# Side-chain swaps in a minibinder against a DUF6036 protein

The target was a DUF6036 domain-containing protein from Pseudomonadota.

Target sequence: MNRGQLQHVILEVGRRFDLETFYIIGSAAIFAAVSDLAPGELTATRDVDVIPLNDDPTLIDRIDFVLGEASDFDDEYGYYVQGASSRTPSYAPRSWQRRCIPVRVETYIGLCMEPHDLALSKLGAGREKDLDFVRAAFDLAVIDRDELLGRVADIDCPQDMRDRIEERIRALAK

Starting binder sequence: MSDEEAEEEFFRLAVELKRIMKELTDDSGERRDIKKRFYDLRRENPNDPEQAFKIIRDNLEYLRSLL

A model of the two together, with the target as the first chain:
């Protein structure tokens, strides 16, 4: 994906659901901070995770139905929207909402997860594809080792998981 | 049946399918394949939503029987 496709999703979510402002999380949020990327780990995503400000389960399900995986939208464009609740960003540091990067399209605003909070969420998940994403973000200097380490204490998880996240940061930042 | 009523019924069935799929399998590829068949049935019956509903309901009943 690219920034233009992120902007298209912001427009479609805003128009179809009459949502002026909403959060963007997951890999697609990176396009708020970077543009003109070559194809690779940072551009491999095909979904945009959207959290409406009103954490209404019916609205989340409707977003999935209209714009989601296997929908007519997905069939036409080759990317799709996934509705998510405010509790979905696992391992996101406290106050991640306040650090979001706004992307405006017409009157609509996608509040995109900041690259360090996004990276910490992926470091917590720890799948090979998540670590590949974080490695690519380090290679492009989109994230800083000391900034990541400073936010680990703000993650609501067991201490052994914080220790694993720090280990992963140090291994990938080398 | 109106287009609006058909859309609401498809939405209801899609929500039910999502719940069943989460209980049937943890594999994201299997979930995508099942979901795609659901949406293909809708696309294959654009002028007869009641026929699509019958087929989808029969498939949901079968999937529930696997639980």
């Amino acid at each position: 994906m690219n920034r233009g496709q992120l902007q298209h999703v912001i427009l479609e979510v805003g128009r179809r659901f009459d949502l002026e402002t909403f959060y963007i999380i997951g890999s697609a949020a990176i396009f708020a901070a970077v543009s003109d990327l070559a194809p690779g780990e940072l551009t491999a995503t095909r979904d945009v995770d959207v959290i409406p400000l009103n954490d209404d389960p019916t609205l989340i399900d409707r977003i999935d139905f209209v714009l989601g995986e296997a929908s007519d939208f997905d069939d036409e464009y080759g990317y799709y929207v996934q509705g998510a609740s405010s509790r979905t960003p696992s391992y996101a540091p406290r106050s991640w909402q306040r650090r979001c990067i706004p992307v405006r399209v017409e009157t609509y605003i996608g509040l995109c997860m900041e690259p360090h909070d996004l990276a910490l969420s992926k470091l917590g998940a720890g799948r090979e594809k998540d670590l590949d994403f974080v490695r690519a973000a380090f290679d492009l200097a989109v994230i800083d080792r000391d900034e990541l380490l400073g936010r680990v204490a703000d993650i609501d998880c067991p201490q052994d998981m914080r220790d694993r996240i720090e280990e992963r940061i140090r291994a990938l930042a080398k | 049946m109106s287009d609006e009523e058909a859309e609401e019924e498809f939405f209801r069935l899609a929500v039910e399918l999502k719940r069943i799929m989460k209980e049937l399998t943890d594999d994201s590829g299997e979930r995508r394949d099942i979901k795609k068949r659901f949406y293909d049935l809708r696309r294959e019956n654009p002028n007869d939503p009641e026929q699509a509903f019958k087929i989808i309901r029969d498939n949901l009943e079968y999937l529930r029987s696997l639980l």

All the structures and binding outcomes described here were computed, and none was measured.

## Round 1: R32Y

The first swap put tyrosine in place of R32, in the binder's second helix. The arginine had lain against the target's E69 and formed salt bridges with both E69 and D74. On this prediction, R32Y made binding stronger, and it became part of the best design so far.

Y32 rested against E69 and A70 in a target loop, while the binder's R43 lost its hydrogen bonds to the backbone of the target's A70 and S71. A broad ring lying on that loop was apparently worth more than the polar contacts given up.

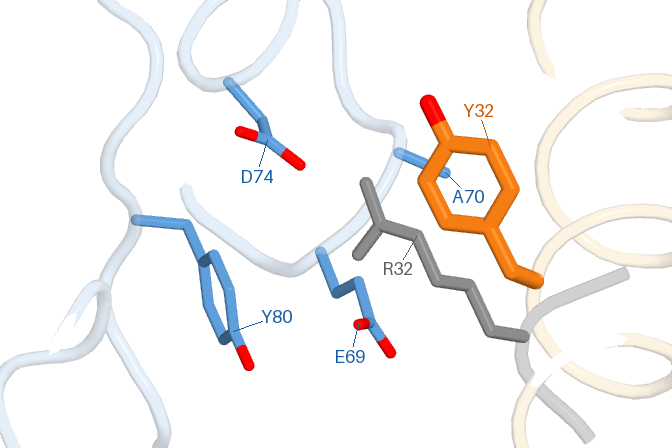
R32Y near the target's E69, A70, D74 and Y80, with the old side chain in gray, the new one in orange and target residues in blue. Throughout, dashed lines are the polar contacts of just the one model drawn; the text counts only contacts that most of the models share.

## Round 2: R42H

Farther along the second helix, R42 only grazed the target's F65. With histidine there, the binder was predicted to rank far below the best design so far, and the arginine stayed.

The variant could not be placed on the target with confidence, so there were no new contacts to read. Losing so light a touch hardly explained the drop, although a long, positive side chain may have been useful beside this acidic surface.

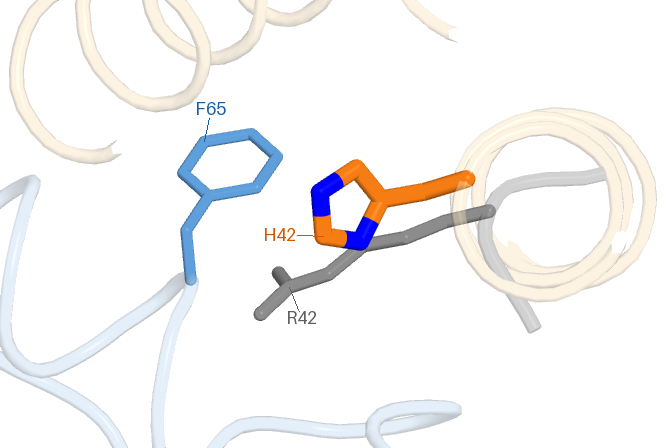
R42H beside the target's F65.

## Round 3: Y39E

The binder's Y39, also in the second helix, lay against the target's F65, A70 and S71 and hydrogen-bonded to the backbone of F65. It was swapped for glutamate. What Y39E produced was much weaker predicted binding, so it was dropped.

E39 touched only A70, and the binder's K35 lost its salt bridge to the target's E69. Glutamate had no ring to cover F65 and could not donate the hydrogen bond. Its negative charge probably also sat poorly among the target's carboxylates.

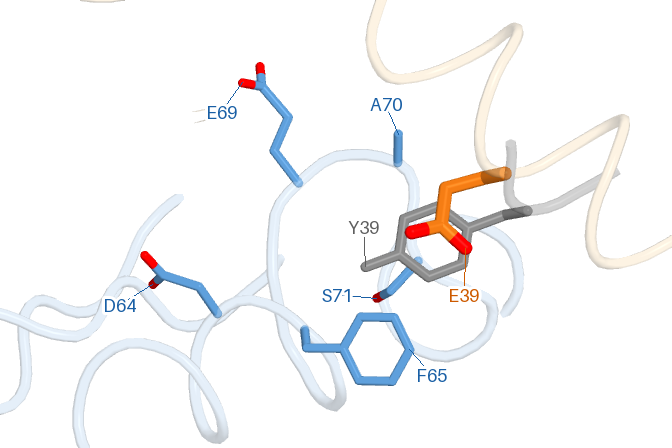
Y39E with the target's D64, F65, E69, A70 and S71.

## Round 4: F10V

In the binder's first helix, F10 leaned against the target's F65, which projects from a helix of its own. F10V replaced the ring with a small, branched side chain. Its computed effect on binding was strongly unfavorable, and F10 was retained.

No reliable bound arrangement emerged. Valine may have been too short to reach F65, and it is also a relatively poor helix former, so the cause could have lain at the interface or within the binder.

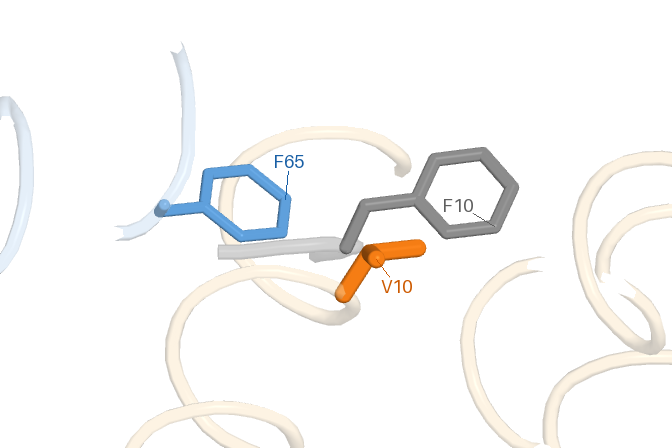
F10V next to the target's F65.

## Round 5: A14S

One turn along the first helix, A14 also touched the target's F65. Swapping in serine left the design a stronger predicted binder, and A14S was carried forward with R32Y.

S14 sat against F65 just as alanine had, with no new hydrogen bond to the target. The position evidently had room for a hydroxyl, but the contacts did not explain the gain.

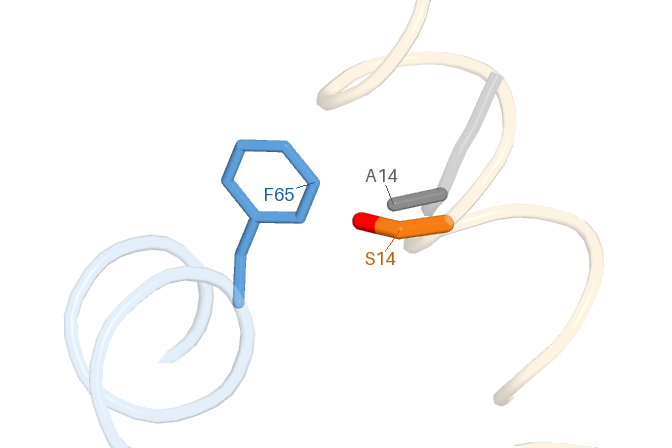
A14S next to the target's F65.

## Round 6: K35T

K35, in the binder's second helix, formed a salt bridge with the target's E69 and was exchanged for threonine. By this prediction, K35T would make binding far weaker, and the lysine was kept.

T35 touched the target's A70 but had no charge to offer E69. The binder's E7 and F38 both came away from F65, and a new salt bridge from the binder's K36 to the target's D75 did not compensate. The lysine's link to the loop may have helped hold the neighboring contacts in place.

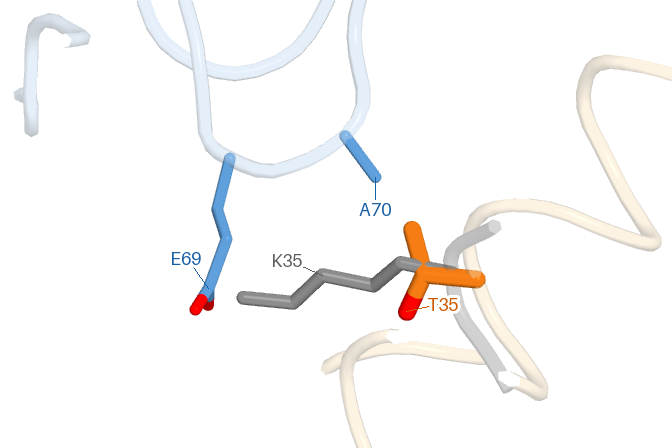
K35T with the target's E69 and A70.

## Round 7: Y39L

This round returned to Y39, with its hydrogen bond to the target's F65 backbone and its ring against F65, A70 and S71. With leucine in its place, the binder likely ranked far below the best design so far, and the swap was discarded.

The modelled complex was too uncertain to interpret. Leucine is uncharged and hydrophobic, so acidity was probably not the whole trouble with Y39E. Both replacements lacked tyrosine's flat ring and hydroxyl, though neither showed which mattered more.

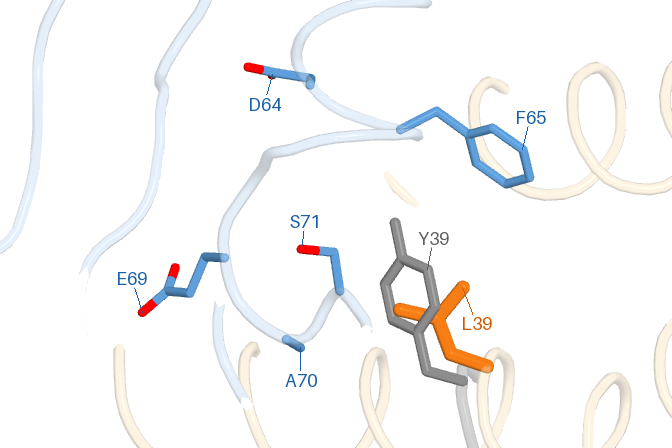
Y39L with the target's D64, F65, E69, A70 and S71.

## Round 8: K35H

Next, histidine replaced the binder's K35, the salt-bridge partner of the target's E69. The result was weaker predicted binding, so K35 stayed.

The binder settled into a different position, with H35 against the target's F65. Histidine is shorter than lysine and mostly neutral at physiological pH, so it presumably could not sustain the pairing with E69.

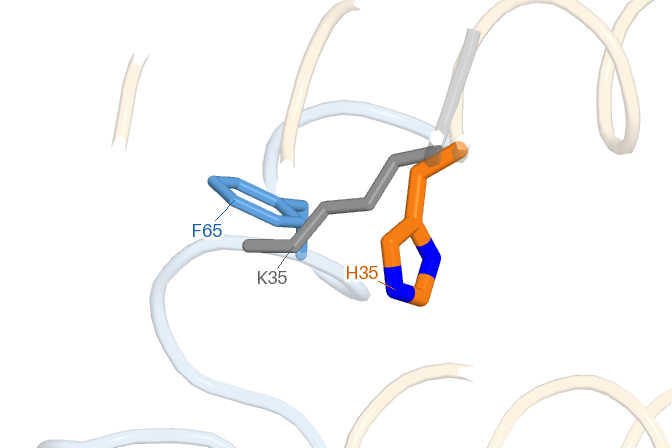
K35H near the target's F65, with the old binder superimposed on the new pose.

## Round 9: E8Y

E8, near the start of the binder's first helix, made a salt bridge with the target's R62. It was changed to tyrosine. The predicted effect on binding was very unfavorable, and the swap was not kept.

Y8 found no lasting contact with the target. R62 is a basic residue on an otherwise largely acidic face, and the binder seemed to need a carboxylate opposite it. Here a tyrosine gave up a salt bridge without gaining any surface in return.

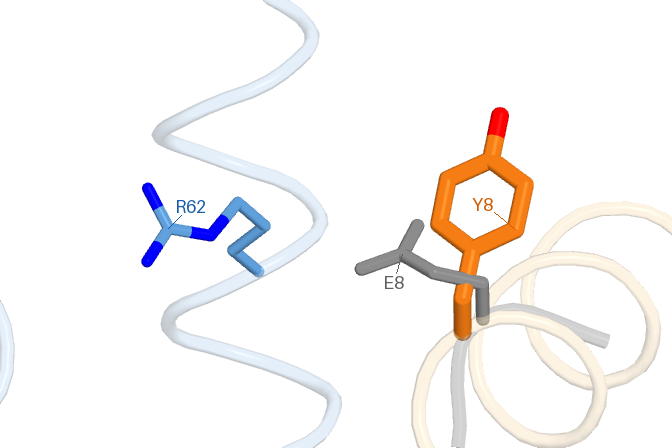
E8Y beside the target's R62.

## Round 10: F11Y

In the best design so far, F11 of the first helix nestled against the target's T58, D61, R62 and F65. Swapping in tyrosine, which adds only a hydroxyl, left a weaker predicted binder, and phenylalanine remained.

Y11 still met D61, R62 and F65 but no longer touched T58. The hydroxyl may have nudged the ring out of a close fit, or been shielded from water without finding a partner.

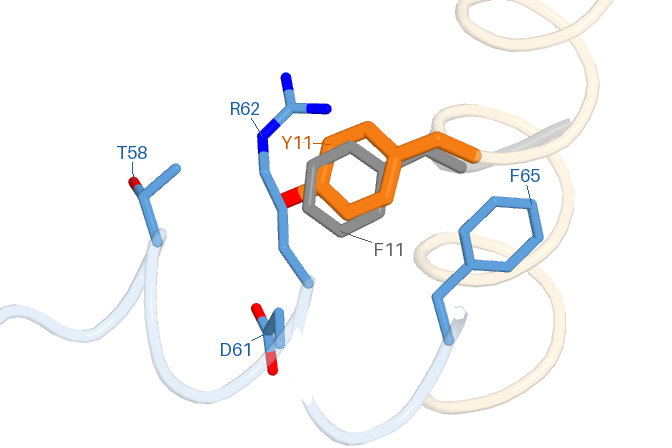
F11Y among the target's T58, D61, R62 and F65.

## Round 11: Y32K

The binder's Y32, lying on the target's E69 and A70, was swapped for lysine. According to the prediction, Y32K would weaken binding greatly, so the tyrosine stayed.

K32 touched E69 without forming a salt bridge, lost A70, and brought its charge close to the target's R46. The binder's F38 also left F65. The likely costs were the missing ring and repulsion from R46, a reminder that a broadly acidic surface need not welcome a positive charge everywhere.

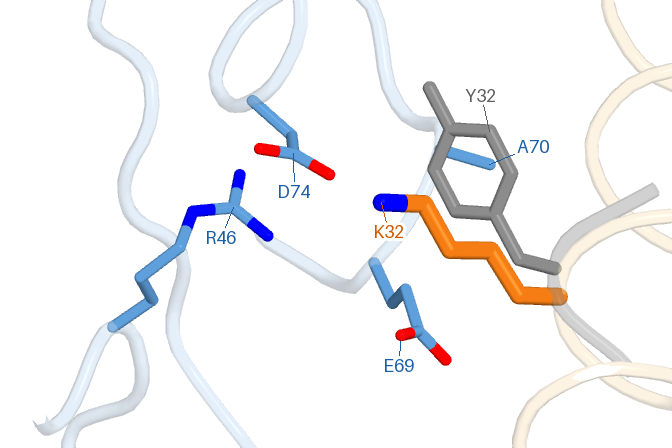
Y32K with the target's R46, E69, A70 and D74.

## Round 12: F11L

Leucine was then tried at the binder's F11, whose ring contacted the target's T58, D61, R62 and F65. With F11L, the binder was expected to rank well below the best design so far, by a wide margin, and the swap was dropped.

Like tyrosine, L11 kept D61, R62 and F65 and lost T58. Its larger penalty suggested that a flat aromatic face mattered beyond simple hydrophobicity. Of the side chains tried, phenylalanine seemed to fit this patch best.

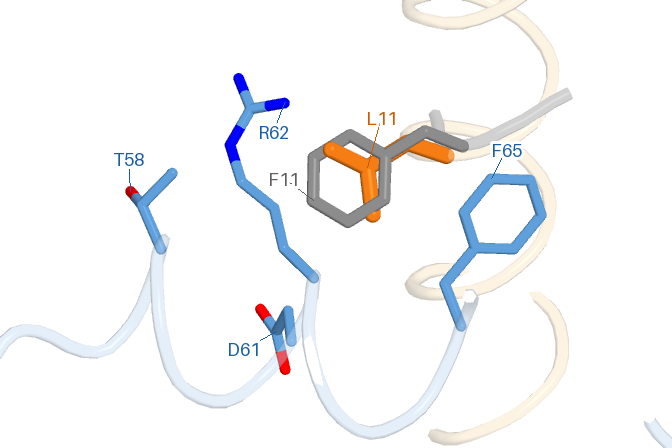
F11L among the target's T58, D61, R62 and F65.

## Round 13: K35E

This swap reversed the charge of the binder's K35, which had been paired with the target's E69. K35E gave much weaker computed binding and was not carried forward.

The binder again took up a different position, with E35 against the target's F65. A glutamate would be expected to repel E69 in the original arrangement. Threonine, histidine and glutamate had all lost the salt bridge and all fared worse, which pointed to a need for a long, positive side chain.

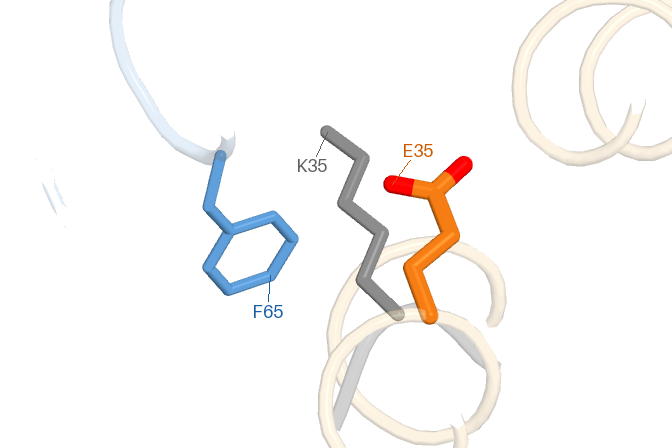
K35E near the target's F65, with the old binder superimposed on the new pose.

## Round 14: R43M

R43, toward the end of the binder's second helix, formed a salt bridge with the target's D72. Methionine offered a similarly flexible chain without the charge. Its modelled effect on binding was strongly unfavorable, and R43 was retained.

M43 had no persistent contact with the target, and the binder's F38 slipped off F65. As with K35T, a salt bridge appeared between the binder's K36 and the target's D75 without making up the loss. The pairing with D72 probably anchored this end of the helix.

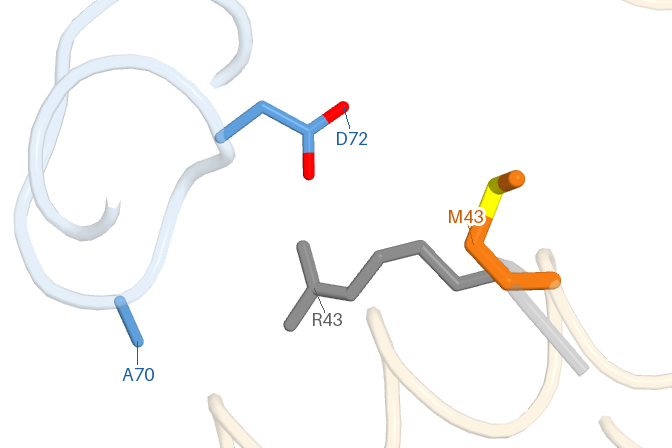
R43M with the target's A70 and D72.

## Round 15: K22E

K22, late in the binder's first helix, had no consistent contact with the target. Swapping in glutamate made the design a stronger predicted binder, and K22E joined R32Y and A14S.

E22 stayed clear of the target too, so the contacts offered no explanation. An indirect effect on the binder's helix or its charge distribution was possible, but nothing here established one.

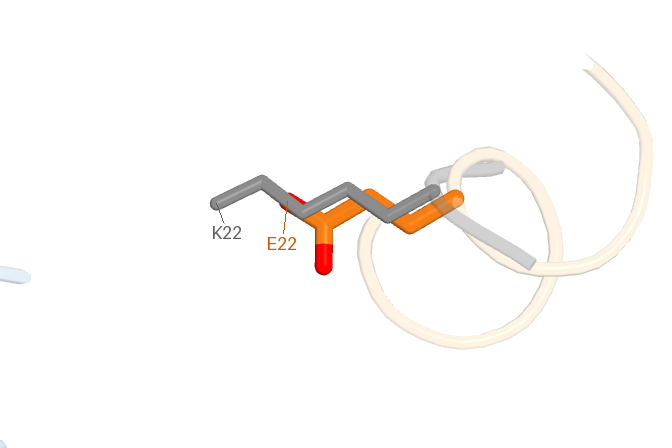
K22E, with no target residue close enough to be drawn.

## Round 16: Y32R

This swap restored the original arginine in place of the binder's Y32, which rested on the target's E69 and A70, now with S14 and E22 present. On this prediction, Y32R made binding weaker, and tyrosine was kept.

R32 lay against E69 and formed a salt bridge with it, and the binder's R43 regained its hydrogen bonds to the backbone of the target's A70 and S71. Those polar contacts may explain why arginine cost less than lysine had. As in the first round, though, the ring's contact with the loop appeared to count for more.

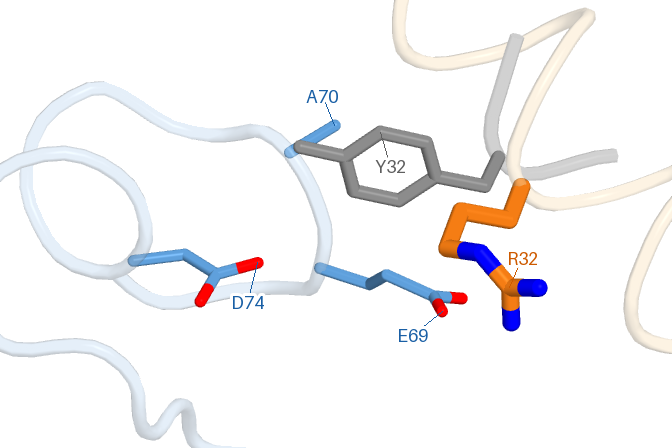
Y32R with the target's E69, A70 and D74.

## The final design

The best design overall came from round 15 and carried A14S, K22E and R32Y. Its predicted binding was far better than that of the starting binder, and its interface was modelled with confidence.

Final binder sequence: MSDEEAEEEFFRLSVELKRIMEELTDDSGERYDIKKRFYDLRRENPNDPEQAFKIIRDNLEYLRSLL

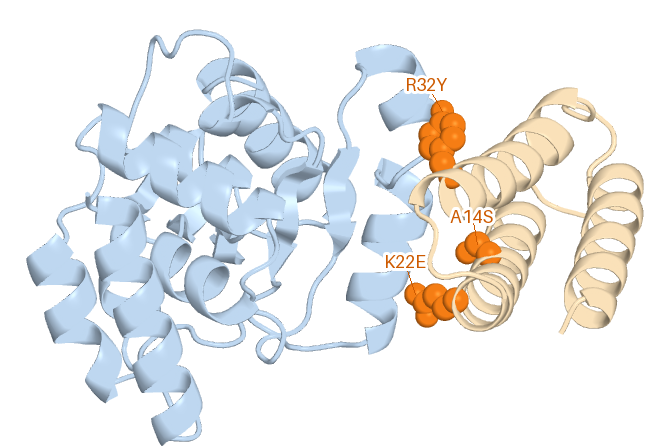
The whole final complex, with the target in pale blue, the binder in pale orange and the side chains that differ from the start as orange spheres.

## What this target wants from a binder

The predictions favored a binder that surrounded the target's F65 from two helices, using E7, F10, F11 and S14 on the first and F38 and Y39 on the second. They preferred phenylalanine at binder positions 10 and 11, serine over alanine at 14, and tyrosine at 39, where it could also hydrogen-bond to the target's backbone. At 32, tyrosine lying on the target's E69 and A70 did better than either basic residue tried.

Around that aromatic center, the predictions favored charges matched to specific partners: the binder's E8 with the target's R62, K35 with E69, and R43 with D72. The final model also paired the binder's R42 with D72, and histidine there had fared badly. The binder's K18 bridged to the target's D61 and D64, and V15 touched D61, although neither was varied. Away from the interface, glutamate was preferred to lysine at 22 for reasons that remained unclear.

The changes to avoid, on these predictions, were replacing the interface rings with smaller aliphatic or charged side chains, adding a hydroxyl to F11, removing or reversing the paired charges at 8, 35 and 43, and placing a lysine near the target's R46.